The binder covers a patch of strands and loops on a KOW domain-containing protein from Pentapetalae, where hydrophobic side chains lie among acidic and basic ones.

Target sequence: MPDILVNVHRTREESVGVIKEVLPDGSYRVALGSSGNGETISALSNEVEAVVPRKSDKIKIIGGELRGSTGKLIGVDGTDGIVKVDDTLDVKILDLVILVKLAQP

The starting binder is a nanobody: QVQLVESGGGLVQPGGSLRLSCVASGFTVSSYFMNWFRQAPGKEREFVAGVDSYDGVTYYADSVKGRFTVSRDDAKNTVYLQMNSLKPEDTGVYYCKRIDDYGDAGLWGQGTQVTVSS

Backbone model:
């Protein structure tokens, strides 16, 4: 889960952060800011939500047979993502729910 | 009124060729990521090839690279799939689809059957 961009819902204000660490109790260390350069906070799992990827985003696959692979989202088709997978350079149709946006450094 | 009309499918022997056409009306194909998908009986839908908006960047599934060519004729508002060196595993219904990058259900064609059999 590290380097995943998330929305953080700790108050009525929303903020963006980058997951830096998954703690043993299932909570997250989140560095605020879209590049993760801000203050680091601890957040509960129900206080964060993965940012939905869009065309051209770098993504990580978090489910299915390609779990752990990274790639580029080259298109969105309803609830499906069209993904160019980095490791294989193949193009796959994957459910958007198993794709998460990676933070840019 | 937007529409995609596919044609060019058929029965062909292994090693043969077919050219699929996808004629669009009501929108400009060069403005969208236009894709070919295929689906064989009992299998999930598979990406085949695509041509992206304006700059015409193309993408291919690994299984068809070097054998299939996707192209676009902007004057005819038509997307083509040239399929060479056809194999039995290429058998399926081929769909042309406009991809909407905002997650809206895209525009489909009706599909055209390609059967590769000796």
């Amino acid at each position: 889960m590290p380097d995943i961009l998330v929305n953080v819902h700790r108050t009525r204000e929303e903020s963006v952060g980058v997951i830096k660490e998954v703690l043993p109790d299932g909570s997250y260390r989140v560095a605020l800011g879209s590049s993760g350069n801000g203050e680091t906070i601890s957040a509960l799992s129900n206080e964060v939500e993965a940012v939905v990827p869009r065309k051209s985003d770098k993504i990580k696959i978090i489910g299915g047979e390609l779990r752990g692979s990274t790639g580029k989202l080259i298109g969105v088709d309803g609830t499906d993502g069209i993904v160019k997978v980095d490791d294989t350079l193949d193009v796959k149709i994957l459910d958007l729910v198993i794709l998460v946006k990676l933070a840019q450094p | 009124q937007v529409q995609l009309v596919e044609s060019g499918g058929g029965l062909v022997q292994p090693g043969g060729s077919l050219r699929l056409s996808c004629v669009a009306s009501g929108f400009t194909v060069s403005s969208y990521f236009m894709n070919w998908f295929r689906q064989a009986p009992g299998k999930e839908r598979e990406f085949v090839a695509g041509v992206d908006s304006y700059d015409g960047v193309t993408y291919y599934a690994d299984s068809v690279k070097g054998r299939f060519t996707v192209s676009r004729d902007d004057a005819k508002n038509t997307v083509y799939l040239q399929m060479n060196s056809l194999k039995p595993e290429d058998t399926g219904v081929y769909y042309c689809k406009r991809i909407d990058d905002y997650g809206d259900a895209g525009l489909w064609g009706q599909g055209t059957q390609v059967t590769v059999s000796s």

Numbering runs sequentially along each chain, not by an antibody scheme. Target I74, I82, V91 and I93 offer hydrophobic surface, D77 and D80 carry negative charge, and R54 and K55 form a basic loop. The nanobody meets this patch with both its framework and its CDR loops. All structures and binding effects here are model predictions, so experiments might disagree. Each variant is built on the running best, initially the starting design, and compared with it.

## Variant 1

The swaps are I99->A, D101->E and Y102->T, all in CDR3. I99 packs against target G75, V76, D77 and I82, D101 forms a salt bridge with target K55, and Y102 has no steady partner. For binding to the target, the set is predicted to be detrimental. No reliable pose emerges, so lost packing at 99 is only a possible cause.

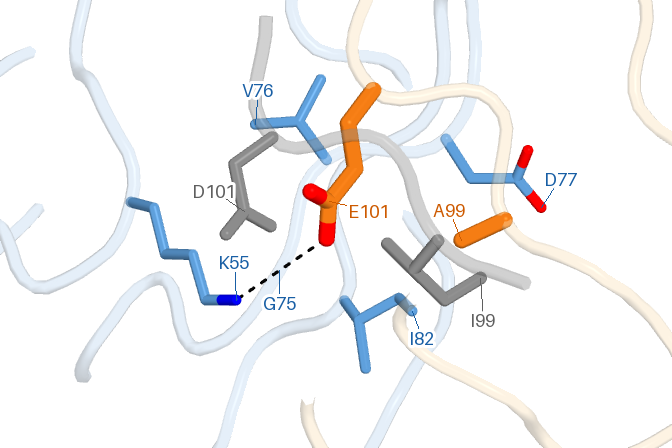
I99->A and D101->E near target K55, V76, D77 and I82, with old side chains gray, new ones orange and target residues blue. Throughout, dashed lines are the polar contacts of just the one model drawn; some don't hold up in repeat predictions, and the text doesn't count them.

## Variant 2

F33->L changes a CDR1 ring resting on target I74 and G75, while G103->A and A105->M enlarge CDR3 residues that graze target G78. Given these swaps, the binder is predicted to bind much worse. The model cannot place it confidently. Leucine may cover the target less well than a flat ring, though the CDR3 swaps could also be responsible.

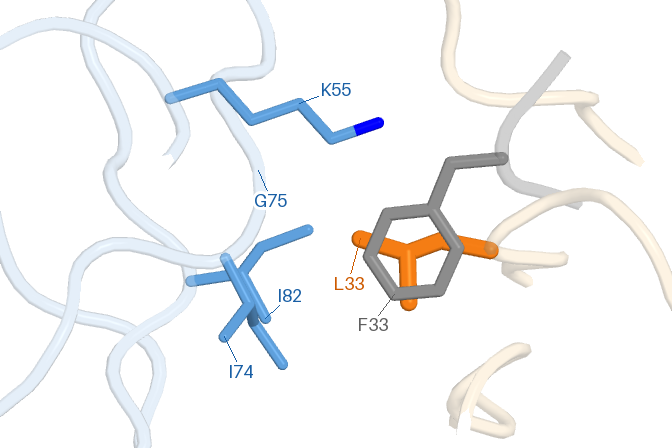
F33->L near target K55, I74, G75 and I82.

## Variant 3

N35->I replaces a polar CDR1 residue that just reaches target I82, and D101->E lengthens the acid paired with target K55. Introduced together, they are a predicted improvement, and both enter the running best. I35 now packs on I82, plausibly a better match of hydrophobic surfaces. E101 lies against K55 without the salt bridge, and binder F37 loses contact with target I93.

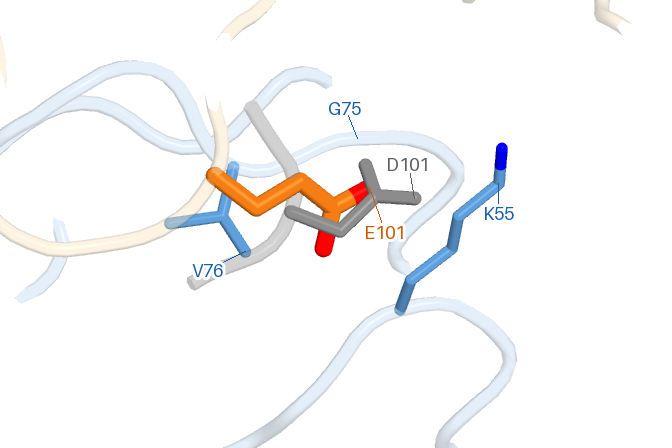
D101->E near target K55, G75 and V76.

## Variant 4

F33->Y adds a hydroxyl to the ring on target I74 and G75, I35->P changes the partner of target I82, and E101->R reverses the charge beside target K55. The combination is predicted to be highly detrimental to binding, and its pose is uncertain. Proline may distort the binder's backbone, and arginine may be repelled by the basic loop.

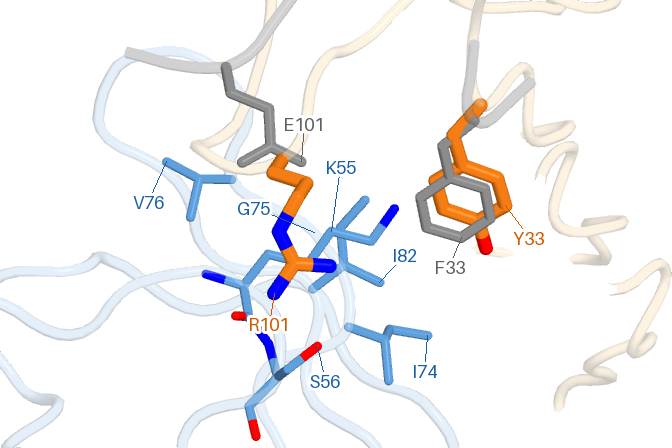
E101->R and F33->Y, laid onto the earlier design's pose, near target K55, I74, G75 and I82.

## Variant 5

D52->E lengthens the CDR2 acid bridging to target K55, K97->S removes a lysine that packs and pairs with target D77, and G103->A adds a methyl near target G78. With these swaps the binder is predicted to bind better, and all are carried forward.

E52 keeps its salt bridge, S97 only brushes D77, and A103 has no steady contact. Elsewhere, binder R45 pairs with D77 and E101 with target R54. The lysine may be dispensable because R45 can satisfy the same acid.

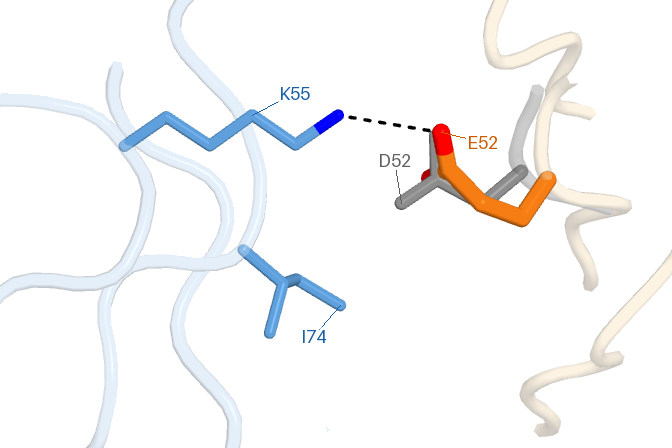
D52->E near target K55 and I74.

## Variant 6

I99->H changes the residue packed on target G75, D77 and I82, and Y102->D replaces a tyrosine now hydrogen-bonded to target R54. The pair is a large predicted setback, with no dependable pose. Histidine's polar ring may fit poorly beside I82, and an extra acid near the basic loop is not enough to compensate.

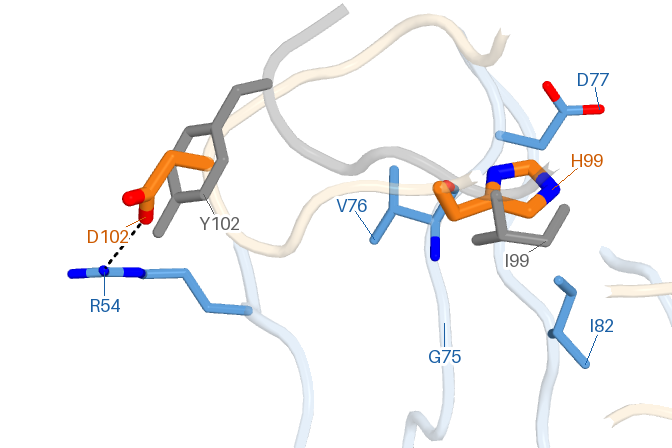
I99->H and Y102->D near target R54, G75, D77 and I82.

## Variant 7

I35->A shortens the side chain on target I82, Y102->G removes the one bonded to target R54, and L107->E puts an acid at the edge of target D77. For binding, the set is computed to be strongly detrimental. A35 and E107 make no steady contact, G102 merely skims target V76 and G78, and binder E101 loses its bridge to R54. The binder probably suffers from losing hydrophobic and polar contacts together.

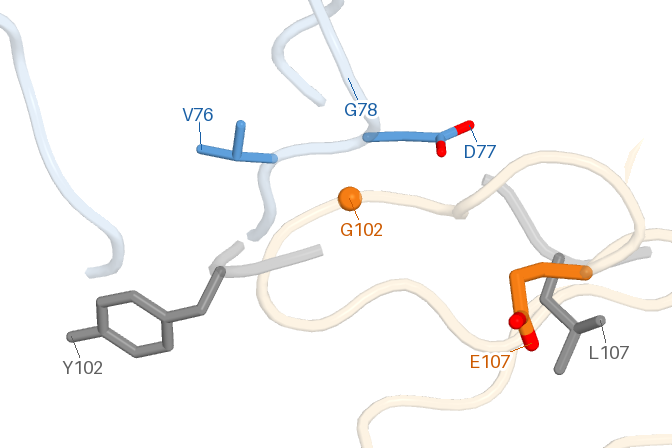
Y102->G and L107->E, with the old binder laid onto the new pose, near target V76, D77 and G78.

## Variant 8

E52->F removes the acid paired with target K55. E101->D shortens one that bridges to target R54, packs on V76 and hydrogen-bonds to the K55 backbone. So changed, the binder is expected to bind far worse. Without a trustworthy pose the reason is tentative, but phenylalanine cannot form a salt bridge and aspartate may fall short of R54.

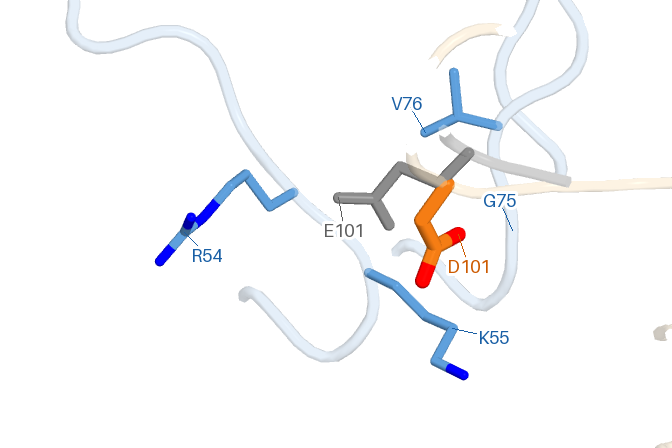
E101->D near target R54, K55, G75 and V76.

## Variant 9

I35->L reshapes the contact with target I82, Y59->F removes a hydroxyl from the CDR2 ring on target I74 and K84, and D104->F puts a ring where the binder grazes target G78. Together they are a major predicted setback. No pose is well supported, so contacts cannot explain it. Even conservative swaps like the first two cannot be assumed harmless.

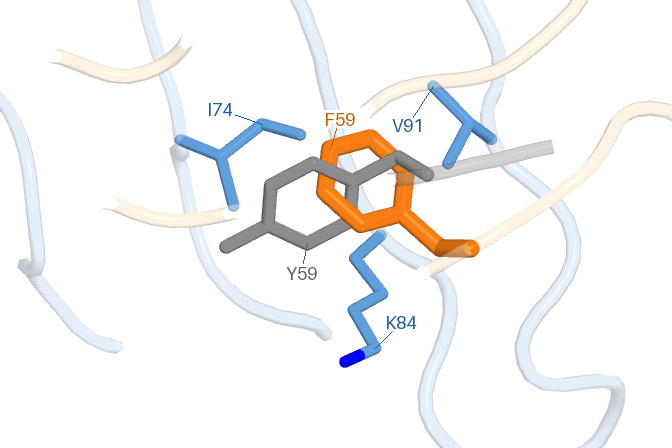
Y59->F near target I74, K84 and V91.

## Variant 10

F33->I replaces the ring on target I74, D100->M changes a residue just touching target V76, and E101->Q neutralizes the partner of target R54. The predicted effect on binding is detrimental. M100 gains a backbone hydrogen bond with V76, but I33 and Q101 both lie against target K55 instead. Losing the I74 contact and the R54 bridge probably outweighs the new bond.

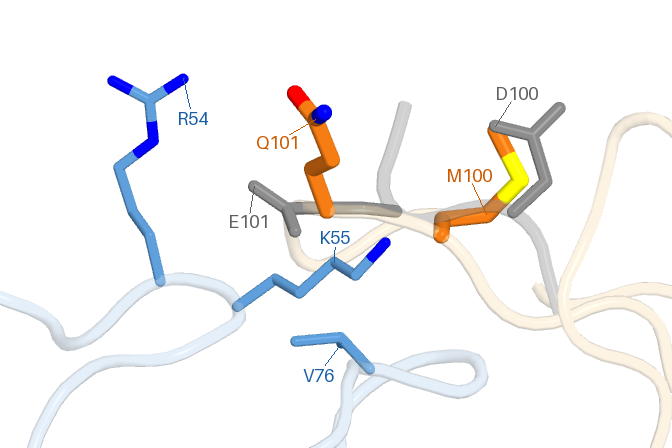
E101->Q and D100->M near target R54, K55 and V76.

## Variant 11

F33->K and I99->E put charges where the binder packs on target I74 and on G75, D77 and I82, respectively, while E101->D shortens the partner of target R54. Given this set, the binder is predicted to bind much worse. Its placement is unresolved. Burying charges against hydrophobic surface is costly, and E99 may also be repelled by D77.

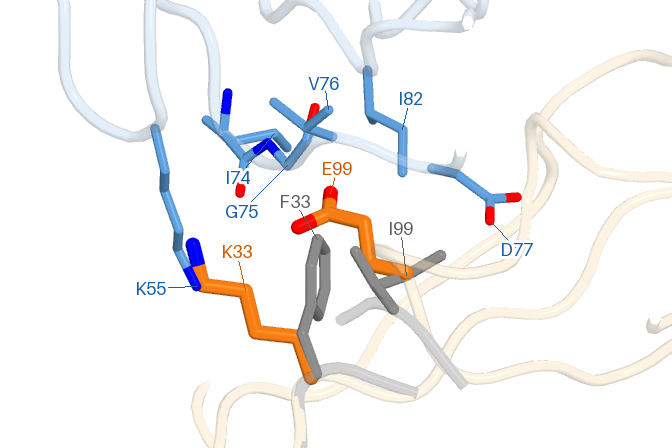
F33->K and I99->E, laid onto the earlier design's pose, near target I74, G75, D77 and I82.

## Variant 12

I99->A trims the residue on target G75, D77 and I82, D100->E lengthens an acid grazing target V76, and Y102->T replaces the tyrosine bonded to target R54. In this binder the set is a predicted improvement, and it becomes the running best.

A99 touches the target only lightly, but E100 makes a backbone hydrogen bond with V76 and T102 packs on R54. Binder S97 and R45 gain hydrogen bonds to target D77. Smaller side chains may let CDR3 settle closer. I99->A and Y102->T also appear in variant 1, so their value seems to depend on the surrounding residues.

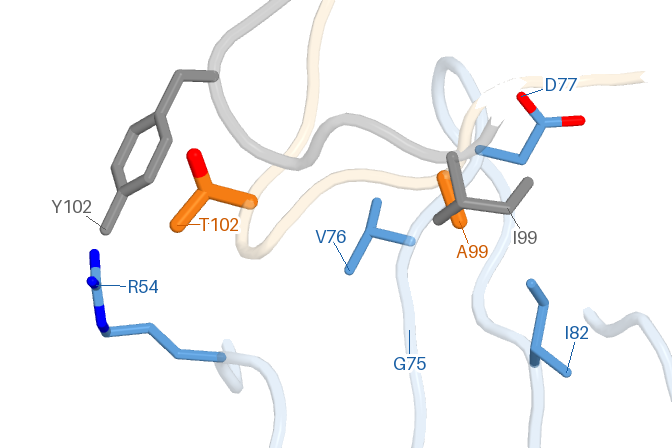
I99->A and Y102->T near target R54, V76, D77 and I82.

## Variant 13

F33->V shrinks the residue on target I74. D104->R reverses the charge of a residue hydrogen-bonded to the target G78 backbone, and A105->K adds a charge just beside G78. For binding, these are predicted to be detrimental. R104 keeps the backbone-to-backbone bond and K105 makes only glancing contact. V33 packs on target K55 rather than I74, as I33 does in variant 10, suggesting that the ring's reach matters.

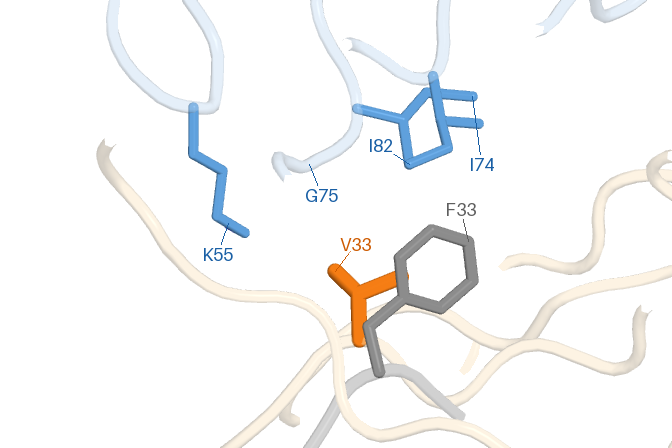
F33->V near target K55, I74, G75 and I82.

## Variant 14

I35->N, E101->D and T102->Y restore starting residues. I35 packs on target D77 and I82, E101 engages target R54 and K55, and T102 rests on R54. With these reversions the binder is expected to bind far worse, and the model finds no convincing pose. This supports the replaced residues as a group without showing which matters most.

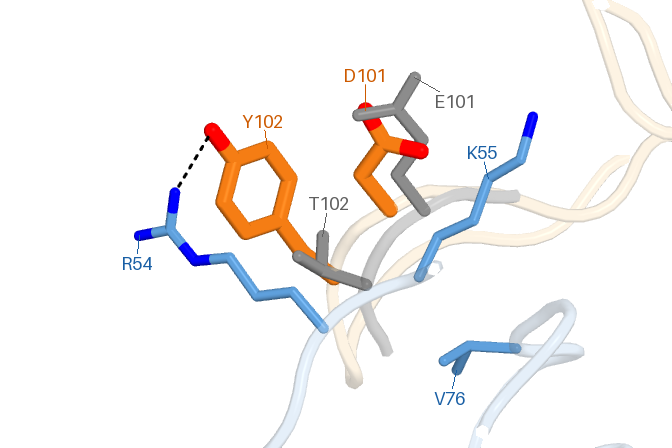
E101->D and T102->Y near target R54, K55 and V76.

## Variant 15

Y59->H changes the ring on target I74, E101->N shortens and neutralizes the partner of target R54 and K55, and D104->E lengthens the residue bonded to target G78. Together they are a severe predicted setback. H59 keeps I74 and adds a hydrogen bond to target K84, but N101 only skims V76 and E104 loses its bonds to G78. CDR3 appears to lose its hold on both target loops.

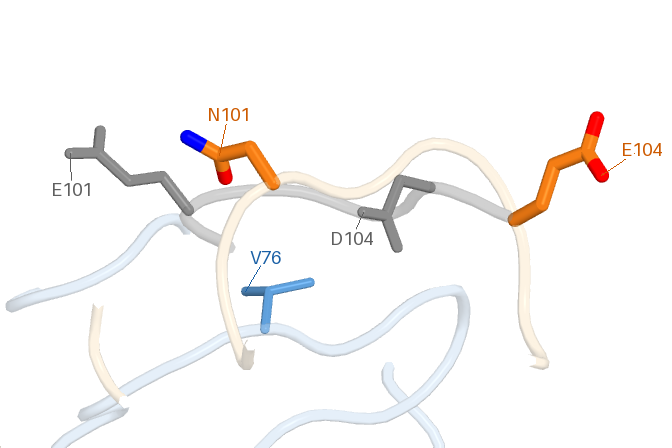
E101->N and D104->E, with the old binder laid onto the new pose, near target V76.

## Variant 16

D104->Q neutralizes the residue bonded to target G78, and G106->E adds a side chain at the fringe of target D77 and G78. For binding, the pair is predicted to be about neutral, so the running best stays. Q104 keeps the backbone bond to G78 and adds a hydrogen bond to the target V76 backbone, while E106 hardly touches the target. The charge at 104 seems dispensable.

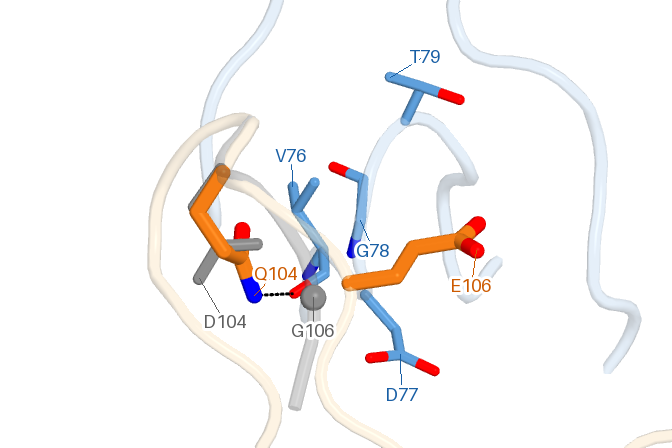
D104->Q and G106->E near target V76, D77, G78 and T79.

## Variant 17

S97->E replaces the serine hydrogen-bonded to target D77, and A99->N enlarges a residue lightly touching target V76 and I82. Given both, the binder is predicted to bind worse. N99 bonds to the V76 backbone, but E97 sits close to the like-charged D77. Repulsion may unsettle the region, since binder I35 loses its packing on I82 and E100 its bond to V76.

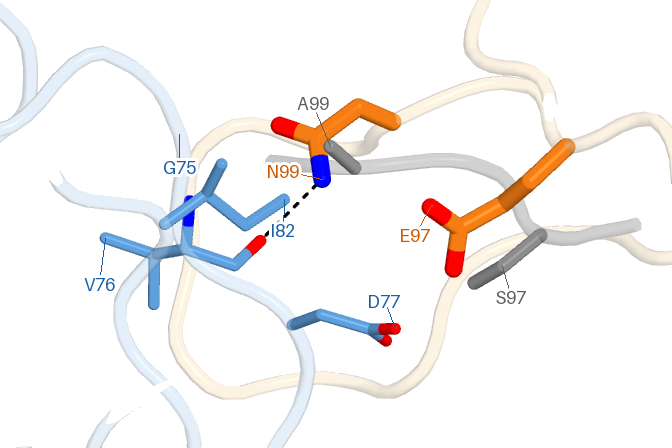
A99->N and S97->E near target G75, V76, D77 and I82.

## Variant 18

R98->K changes a basic residue that grazes target D77, and D104->S shortens the one bonded to target G78. Introduced into this binder, they are predicted to be a roughly neutral change, and are not kept. K98 remains peripheral and S104 preserves the backbone-to-backbone bond, which may matter more than the original side chain.

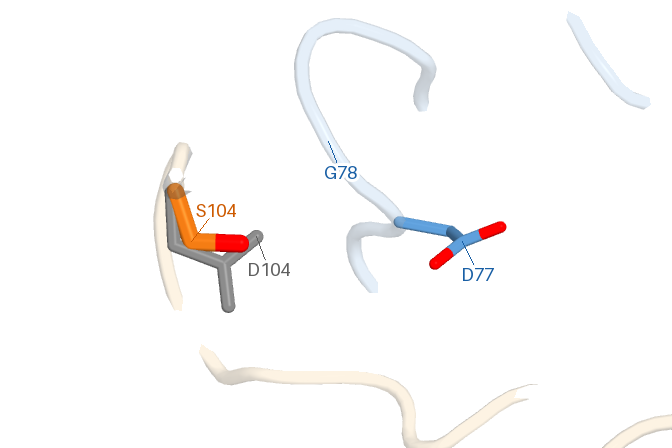
D104->S near target D77 and G78.

## Variant 19

A103->D, A105->Y and G106->V enlarge small CDR3 residues that all skim target G78, with A103 also near target V76 and L96, and G106 near D77. For binding, the set is predicted to be very detrimental. No firm pose results. The added bulk may crowd the target loop or change the shape of CDR3.

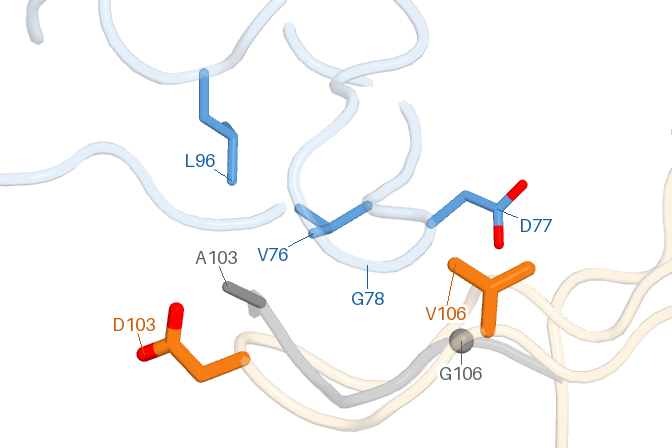
G106->V and A103->D near target V76, D77, G78 and L96.

## What this target wants

The best design overall is variant 12: QVQLVESGGGLVQPGGSLRLSCVASGFTVSSYFMIWFRQAPGKEREFVAGVESYDGVTYYADSVKGRFTVSRDDAKNTVYLQMNSLKPEDTGVYYCSRAEETADAGLWGQGTQVTVSS

It carries N35->I, D52->E, K97->S, I99->A, D100->E, D101->E, Y102->T and G103->A. It is predicted to bind far better than the start, with a moderately confident interface.

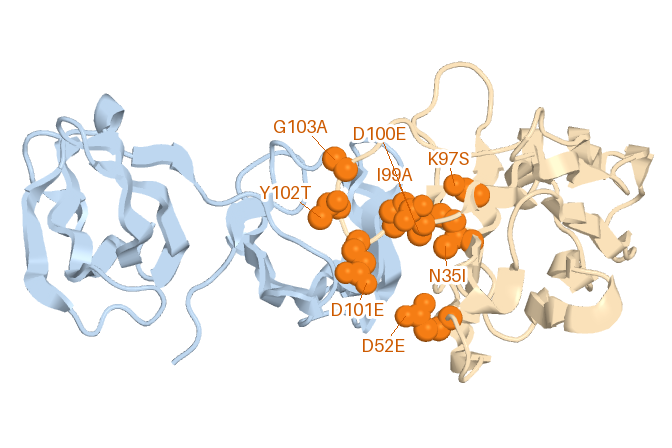
The final complex, with the target pale blue, the binder pale orange and side chains that differ from the start as orange spheres.

The predictions favor hydrophobic cover for the target's strands: binder F33 and Y59 on I74, I35 on I82, and the untested framework residues F37 and F47 over I82, V91 and I93. They favor matched charges around that core, with binder E52 paired to target K55, E101 to R54, and R45 to D77 and D80. In CDR3, they favor a small polar residue at 97 to bond with target D77, alanine at 99 alongside E100 and T102, and backbone hydrogen bonds from 100, 101 and 104 to target V76, K55 and G78. Position 104 accepts glutamine or serine in variants that keep its backbone bond.

The predictions disfavor replacing F33 or I35, shortening, neutralizing or reversing E101, putting an acid at 97 or 99 beside target D77, and adding bulk across 103, 105 and 106. Because every variant combines swaps, these preferences are inferred from groups rather than established for single residues.